Side-chain replacements in a nanobody against a DUF2927 domain-containing protein

The target is a DUF2927 domain-containing protein from Bacteroidota: MKTFYYKLFALLFIVTLTFSSCSSDDSTEPDGMENPDENGLTDYQKDVVTYFKEVALGFEFGNASRITRKWNTDMKIFVDGTPSTALRDELDRIIAEINALTTDGFMIEIVQDQNESNYFIFFGSGNDYASIYPDQSSFVVNNWGLFSVFWNGNNELNGGHMYVDIVRANEAAQKHLLREELTQSLGLARDSSRYQDSIFQAAWTTTNEYATIDTDLIRLLYHPEMEIGLDDTTVETLLIAILTAP

The starting nanobody, numbered sequentially along its chain, is: EVQLVESGGGVVQPGGSLRLSCAASGFKFSYHWMHWVRQAPGKGPEWVSSIAPFGGTTLYADSVKGRFTISRDNSKNTLYLQMNSLRPEDTALYYCARTPNIQGGNITVPAYFAYSSQGTLVTVSS

Predicted structure:
């Protein structure tokens, strides 16, 4: 949740900070030709493993254990509120992008009958969202997007809801929040400051596309071999196996 | 504000049946996972059953599977628990609860639930 940074509309002047890691020791081979480490991973693949563990294990708020959780049934979205045509088109685009990345059989679809849904997207004001879900009332004050997902005793995601504020947020922010909150509801639920262009960036950004590493995280979580209930150590072992498979 | 009011408890013989009701108000009932939790004398809370928004999915603790049925009537904002083949170990104070919707939660763990009521007592005695 990136609440305080939404109020900062100041254009940050791009100070190109020197990257100490880039300038200190350049004796290694080019990234595309780096020798794999002892586990067979390239430098980029090591970054992916690190980022996966940072983003996909548990939740930003609450006391949920730090394990992998994902949907093992299709997400069936019921849309409520008053999204613009542009925002509805963006939702369709995001769904198509996610569905192209998932390979374990998981799919997202929009349904017209609320009784067939297991996921609810509300486009409206924070106050109206809180009238549906009163436990959100203190959170909507400072958050222009929110998501909640639920899991069963096997840690399988099987329901949830989210909101995108269409009163306080402009169209660019609405598209950003829509992508961020929907993607996090897949089980990629933690923010990170690691990559400025990532959809999981903790600070407010105008990002409305997936970075390459974001698509890799989605692909890995929804890989046929990815298991539910893995912690930091066990998920690392599995990710190495997936990434090094012939 | 949010209210959950249970009813339908009582004293029954082993093998008997009871139907518990939970009247809900102050929130959009049909949009919430709802739960039954019980607490036997001297024990901690035990999850009994959960039902999805709009009624699509039901879940049961192993100890009650096949004997208890959770249901809801969204037009009446009411949650139900039909309890059949009751046993002495089913004796407990029964609560209905909703899942607080902060960022997420396990729909089978009582620590994730929100309560706003006193419960209804079920006593199974021979």
């Amino acid at each position: 949740m990136k609440t305080f940074y939404y109020k900062l509309f100041a254009l940050l002047f791009i100070v190109t900070l020197t990257f100490s890691s880039c300038s200190s020791d350049d004796s290694t081979e080019p990234d595309g030709m780096e020798n794999p480490d002892e586990n067979g991973l390239t430098d980029y693949q090591k970054d992916v493993v690190t980022y996966f563990k940072e983003v996909a294990l548990g939740f930003e708020f609450g006391n949920a254990s730090r394990i992998t959780r994902k949907w093992n049934t299709d997400m069936k979205i019921f849309v409520d509120g008053t999204p613009s045509t542009a925002l509805r088109d963006e939702l369709d685009r995001i769904i198509a992008e996610i569905n192209a990345l998932t390979t374990d059989g998981f799919m997202i679809e929009i349904v017209q009958d609320q009784n067939e849904s297991n996921y609810f997207i509300f486009f409206g004001s924070g106050n109206d969202y809180a009238s549906i879900y009163p436990d959100q009332s203190s959170f909507v004050v400072n958050n222009w997007g929110l998501f909640s997902v639920f899991w069963n005793g096997n840690n399988e995601l099987n329901g949830g809801h989210m909101y995108v504020d269409i009163v306080r947020a402009n169209e660019a922010a609405q598209k950003h929040l829509l992508r961020e909150e929907l993607t996090q509801s897949l089980g990629l639920a933690r923010d990170s400051s690691r990559y400025q262009d990532s959809i999981f960036q903790a600070a407010w950004t105008t990002t409305n596309e997936y970075a390459t590493i974001d698509t890799d995280l989605i692909r890995l979580l929804y890989h046929p071999e990815m298991e539910i209930g893995l912690d930091d150590t066990t998920v690392e072992t599995l990710l190495i196996a997936i990434l090094t498979a012939p | 504000e949010v209210q959950l009011v249970e009813s339908g408890g009582g004293v029954v013989q082993p093998g008997g049946s009871l139907r518990l009701s939970c009247a809900a108000s102050g929130f959009k009932f049909s949009y919430h996972w709802m739960h039954w939790v019980r607490q036997a004398p001297g024990k901690g809370p035990e999850w009994v059953s959960s039902i999805a928004p709009f009624g699509g999915t039901t879940l049961y603790a192993d100890s009650v599977k096949g004997r208890f049925t959770i249901s809801r009537d969204n037009s009446k904002n009411t949650l139900y628990l039909q309890m059949n083949s009751l046993r002495p170990e089913d004796t407990a104070l029964y609560y209905c609860a909703r899942t607080p919707n902060i960022q997420g939660g396990n729909i089978t763990v009582p620590a994730y639930f929100a309560y706003s009521s006193q419960g209804t007592l079920v006593t199974v005695s021979s």

Every structure and outcome described here is a computed prediction, and none comes from an experiment.

The verdict on the first replacement, G105Q, is greatly reduced predicted binding. Gly105 lies in the nanobody's third binding loop, CDR3, where its backbone hydrogen-bonds to the backbone of target strand residues Val149 and Trp151. With glutamine there, the complex cannot be modelled reliably. Such close pairing of main chains probably leaves little room for a side chain.

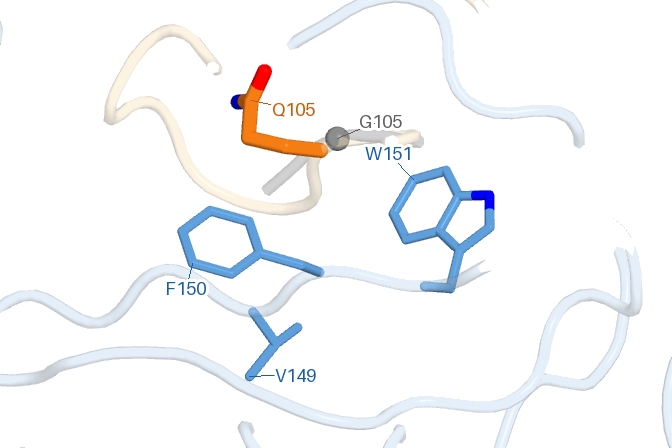
G105Q beside target Val149, Phe150 and Trp151, with the old side chain gray, the new one orange and target residues blue. Here and below, any dashes link polar atoms that lie close in one sampled model; the text follows the consensus of the predictions, so the two can differ.

N106Y is worth a look, because it severely impairs predicted binding. The binder's Asn106 rests against target Trp151. A tyrosine might in principle stack on that ring, but this variant has no dependable placement, so the contacts cannot explain the loss.

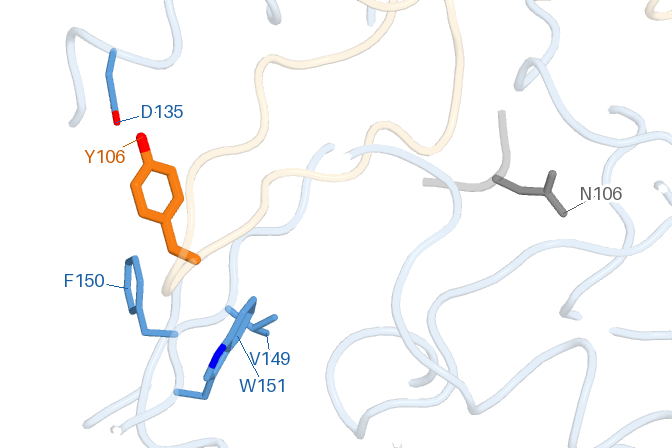
N106Y with target Asp135, Val149, Phe150 and Trp151, the old binder overlaid on the new pose.

Should I107Y be adopted, the target is expected to be held far more weakly. The binder's Ile107 lies against target Phe150, Trp151 and Asn152 and continues the backbone pairing at Trp151. Tyrosine leaves the binding mode uncertain, which suggests that its long, flat ring fits poorly where a compact branched chain sits.

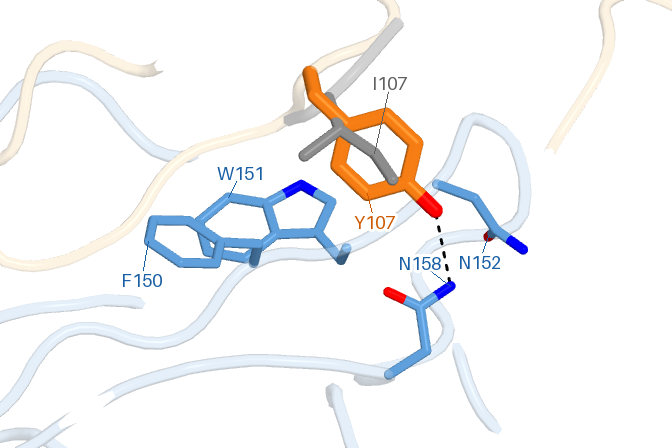
I107Y with target Phe150, Trp151, Asn152 and Asn158.

There is reason to expect that Q103L makes binding much weaker. The binder's Gln103 touches target Phe59, Phe61 and Phe147, hydrogen-bonds to the backbone of loop residues Glu60 and Phe61, and pairs its own backbone with Val149. Leucine could suit the aromatic neighbours, yet no convincing complex forms. The likely missing piece is the amide that engages the target loop.

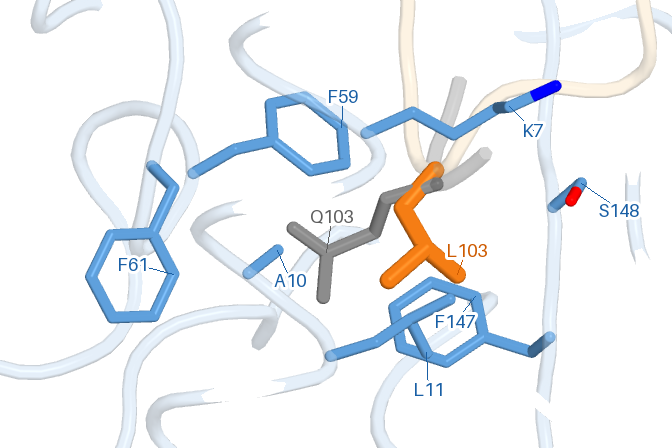
Q103L with target residues including Phe59, Phe61, Phe147 and Ser148.

Predicted binding with Y112V worsens. Tyr112, late in the binder's CDR3, leans on target Trp151, whereas valine makes no lasting contact and is presumably too short to reach. Elsewhere, binder Asn101 loses its contact with target Tyr133 and a backbone hydrogen bond to Ser148, and binder Thr108 parts from target Asn152.

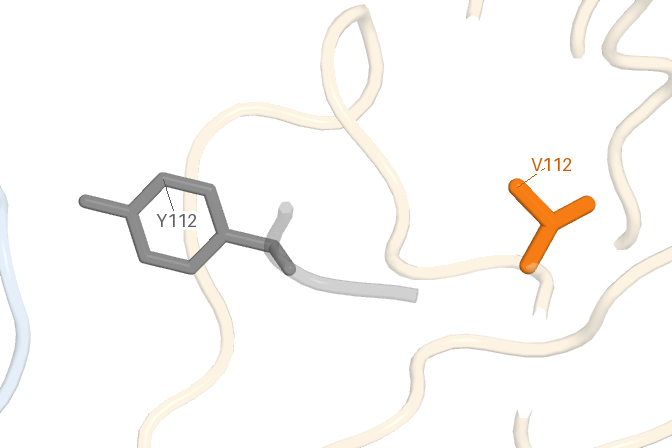
Y112V, the old binder overlaid on the new pose, with no target residue near enough to draw.

The verdict on G104I is a large fall in predicted binding. The binder's Gly104 only grazes the target strand from Ser148 to Trp151, but isoleucine leaves the nanobody without a well-defined position. Glycine may matter here for its small size or the backbone shapes it allows. The starting nanobody remains the best design so far.

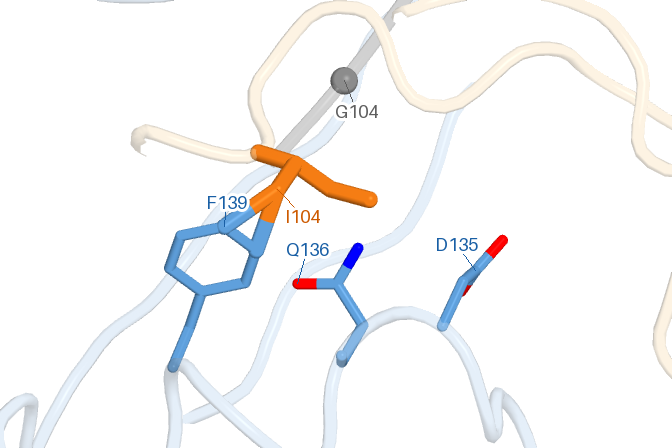
G104I with target Asp135, Gln136 and Phe139, the old binder overlaid on the new pose.

G55D deserves attention, because it improves predicted binding. Gly55, in the binder's CDR2, has no consistent partner, while aspartate reaches Ser117 in a target loop. A short polar side chain plausibly suits this polar patch, although no hydrogen bond is seen. G55D is carried forward in the best design so far.

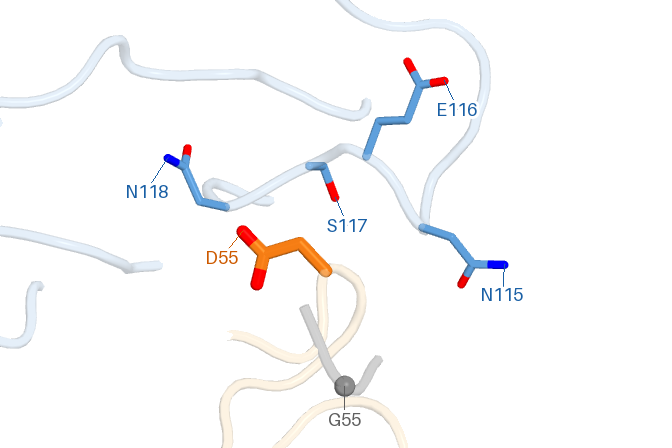
G55D with target Asn115, Glu116, Ser117 and Asn118, the old binder overlaid on the new pose.

Should N106Y be adopted now, alongside Asp55, the predicted hold on the target will be far weaker. In this round the tyrosine can be placed: it keeps asparagine's contact with target Trp151, touches Ala64 and hydrogen-bonds to the backbone of Asn63. Binder Ile102 also gains a backbone hydrogen bond to target Ser148. These gains leave the decline unexplained, and show that added contacts need not make a better design.

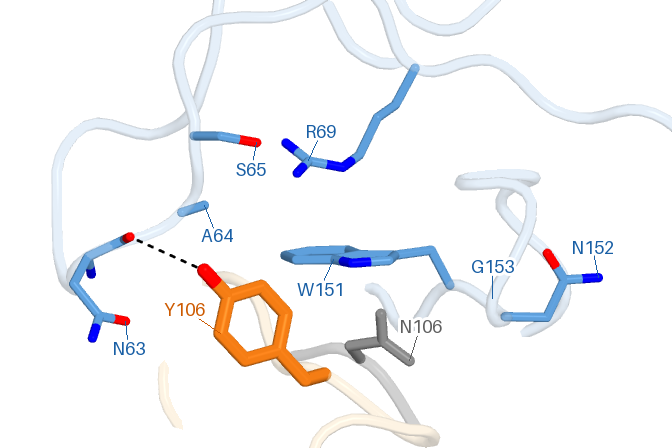
N106Y with target residues including Asn63, Ala64 and Trp151.

There is reason to expect that G104F weakens binding sharply. The binder's Gly104 skims target Val149, Phe150 and Trp151, and phenylalanine yields no trustworthy arrangement of the two proteins. Both a branched and an aromatic side chain thus fare badly, supporting the inference that this part of the loop cannot take bulk.

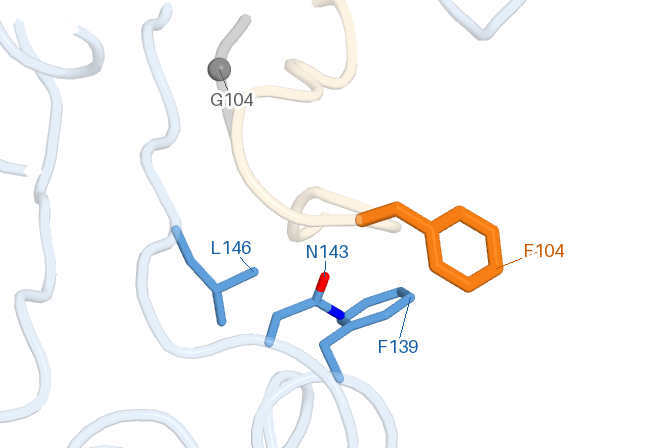
G104F with target Phe139, Asn143 and Leu146, the old binder overlaid on the new pose.

Modelled binding with Q103E worsens greatly, and the nanobody's placement becomes uncertain. Glutamate has nearly the shape of the binder's Gln103, but it cannot donate a hydrogen bond to the backbone at target Glu60 and Phe61, and it would bring a charge among Phe59, Phe61 and Phe147. Taken with the leucine result, this points to a need for a side chain that is both polar and neutral.

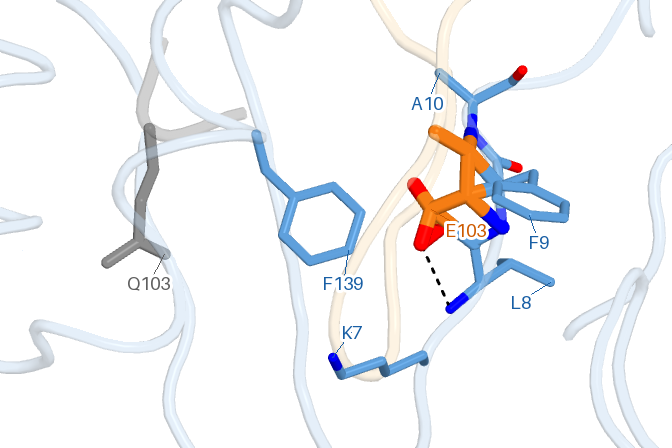
Q103E with target Lys7, Leu8, Phe9, Ala10 and Phe139, the old binder overlaid on the new pose.

For Y31R, the verdict is much poorer predicted binding. Tyr31, in the binder's CDR1, nestles against target Phe120, Ile132 and Tyr133. Arginine keeps these neighbours and adds a salt bridge to target Asp80 and a backbone hydrogen bond to Tyr133. The contacts alone do not account for the loss, though this largely hydrophobic patch may prefer a ring to a flexible, charged chain.

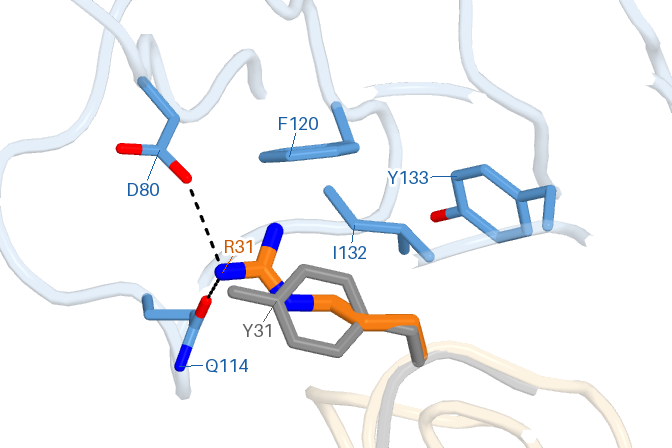
Y31R with target Asp80, Gln114, Phe120, Ile132 and Tyr133.

P100L merits a look, because it strengthens computed binding. Pro100, early in the binder's CDR3, sits against target Asp135, which leucine only brushes. Elsewhere, binder His32 gains a hydrogen bond to the backbone of target Ile132, and binder Phe54 meets target Phe120. Binder Asn101 gains a hydrogen bond to target Ser148 while losing its packing against His161. Removing proline's rigid ring may let the loops settle more favorably. Leu100 joins Asp55 in the best design so far.

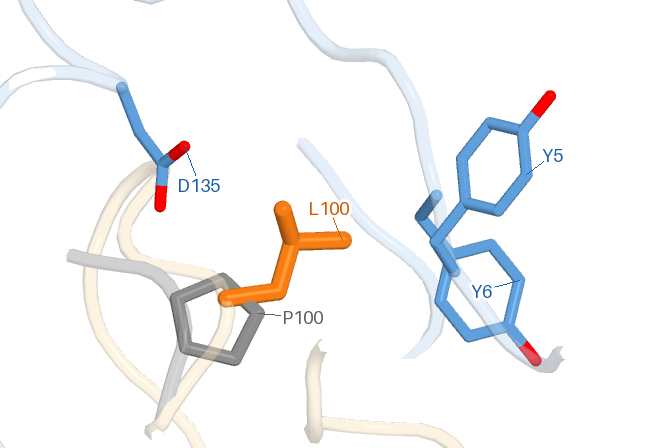
P100L with target Tyr5, Tyr6 and Asp135.

Should W33F be adopted, the target is predicted to be held about equally tightly. Trp33, in the binder's CDR1, contacts target Phe150 and Asn158, while phenylalanine contacts Phe150 and Gly159. Binder Asn101 loses packing against target Asp135, as does binder Ile107 against target Trp151 and Asn152, at no evident cost. Either ring seems adequate beside Phe150, and the design keeps tryptophan.

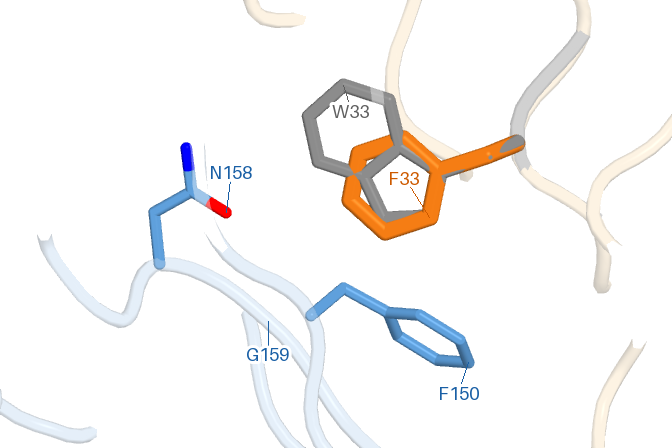
W33F with target Phe150, Asn158 and Gly159.

There is reason to expect that N101D makes binding stronger. Asn101, in the binder's CDR3, lies against target Asp135, makes backbone hydrogen bonds to Asp135 and Gln136, and also hydrogen-bonds to Ser148 and His161. Aspartate retains all of this, adding a further hydrogen bond to target Gln136 and contact with Phe150. Binder Gly104 gains a backbone hydrogen bond to target Ser148, although binder Tyr31 loses one to target Tyr133 and binder Ile102 leaves target Phe139. A carboxylate probably suits this site because glutamine, serine and histidine can all donate hydrogen bonds to it. The replacement is kept.

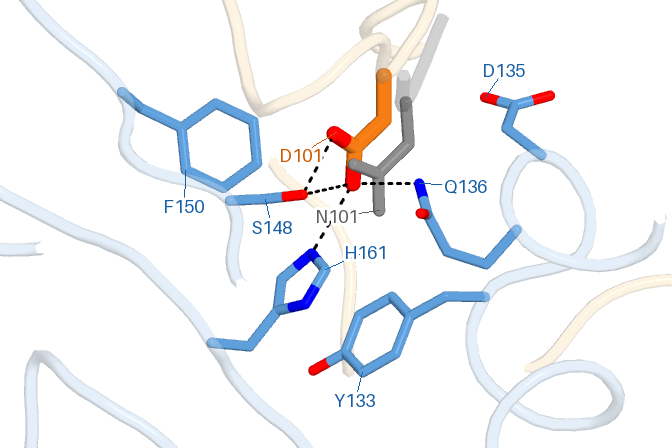
N101D with target Tyr133, Asp135, Gln136, Ser148, Phe150 and His161.

The best design overall combines G55D, P100L and N101D. It is predicted to bind far better than the start, and its interface is modelled with confidence. Its sequence is: EVQLVESGGGVVQPGGSLRLSCAASGFKFSYHWMHWVRQAPGKGPEWVSSIAPFDGTTLYADSVKGRFTISRDNSKNTLYLQMNSLRPEDTALYYCARTLDIQGGNITVPAYFAYSSQGTLVTVSS

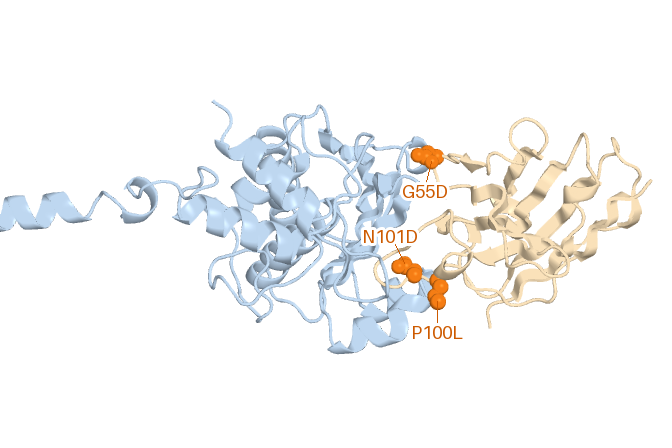
The whole final complex, with the target pale blue, the binder pale orange and the side chains from G55D, P100L and N101D as orange spheres.

Against this target, the predictions favor a binder whose CDR3 pairs with the strand at target Val149 and Trp151, using the backbones of binder Gln103, Gly105 and Ile107. Within that loop they favor leucine over proline at 100, a carboxylate at 101, a neutral amide at 103, glycines at 104 and 105, asparagine at 106 and a branched aliphatic chain at 107. Aromatic residues support the pairing: binder Tyr31 on target Phe120, Ile132 and Tyr133, tryptophan or phenylalanine at binder position 33 on target Phe150, and binder Tyr112 on target Trp151. Aspartate is preferred to glycine at binder position 55, and binder Arg98, never varied, keeps a salt bridge to target Asp135.

The predictions disfavor bulk at binder positions 104 and 105, tyrosine at 106 or 107, loss of the amide at 103, arginine at 31 and a short side chain such as valine at 112, even where a replacement appears to offer extra contacts.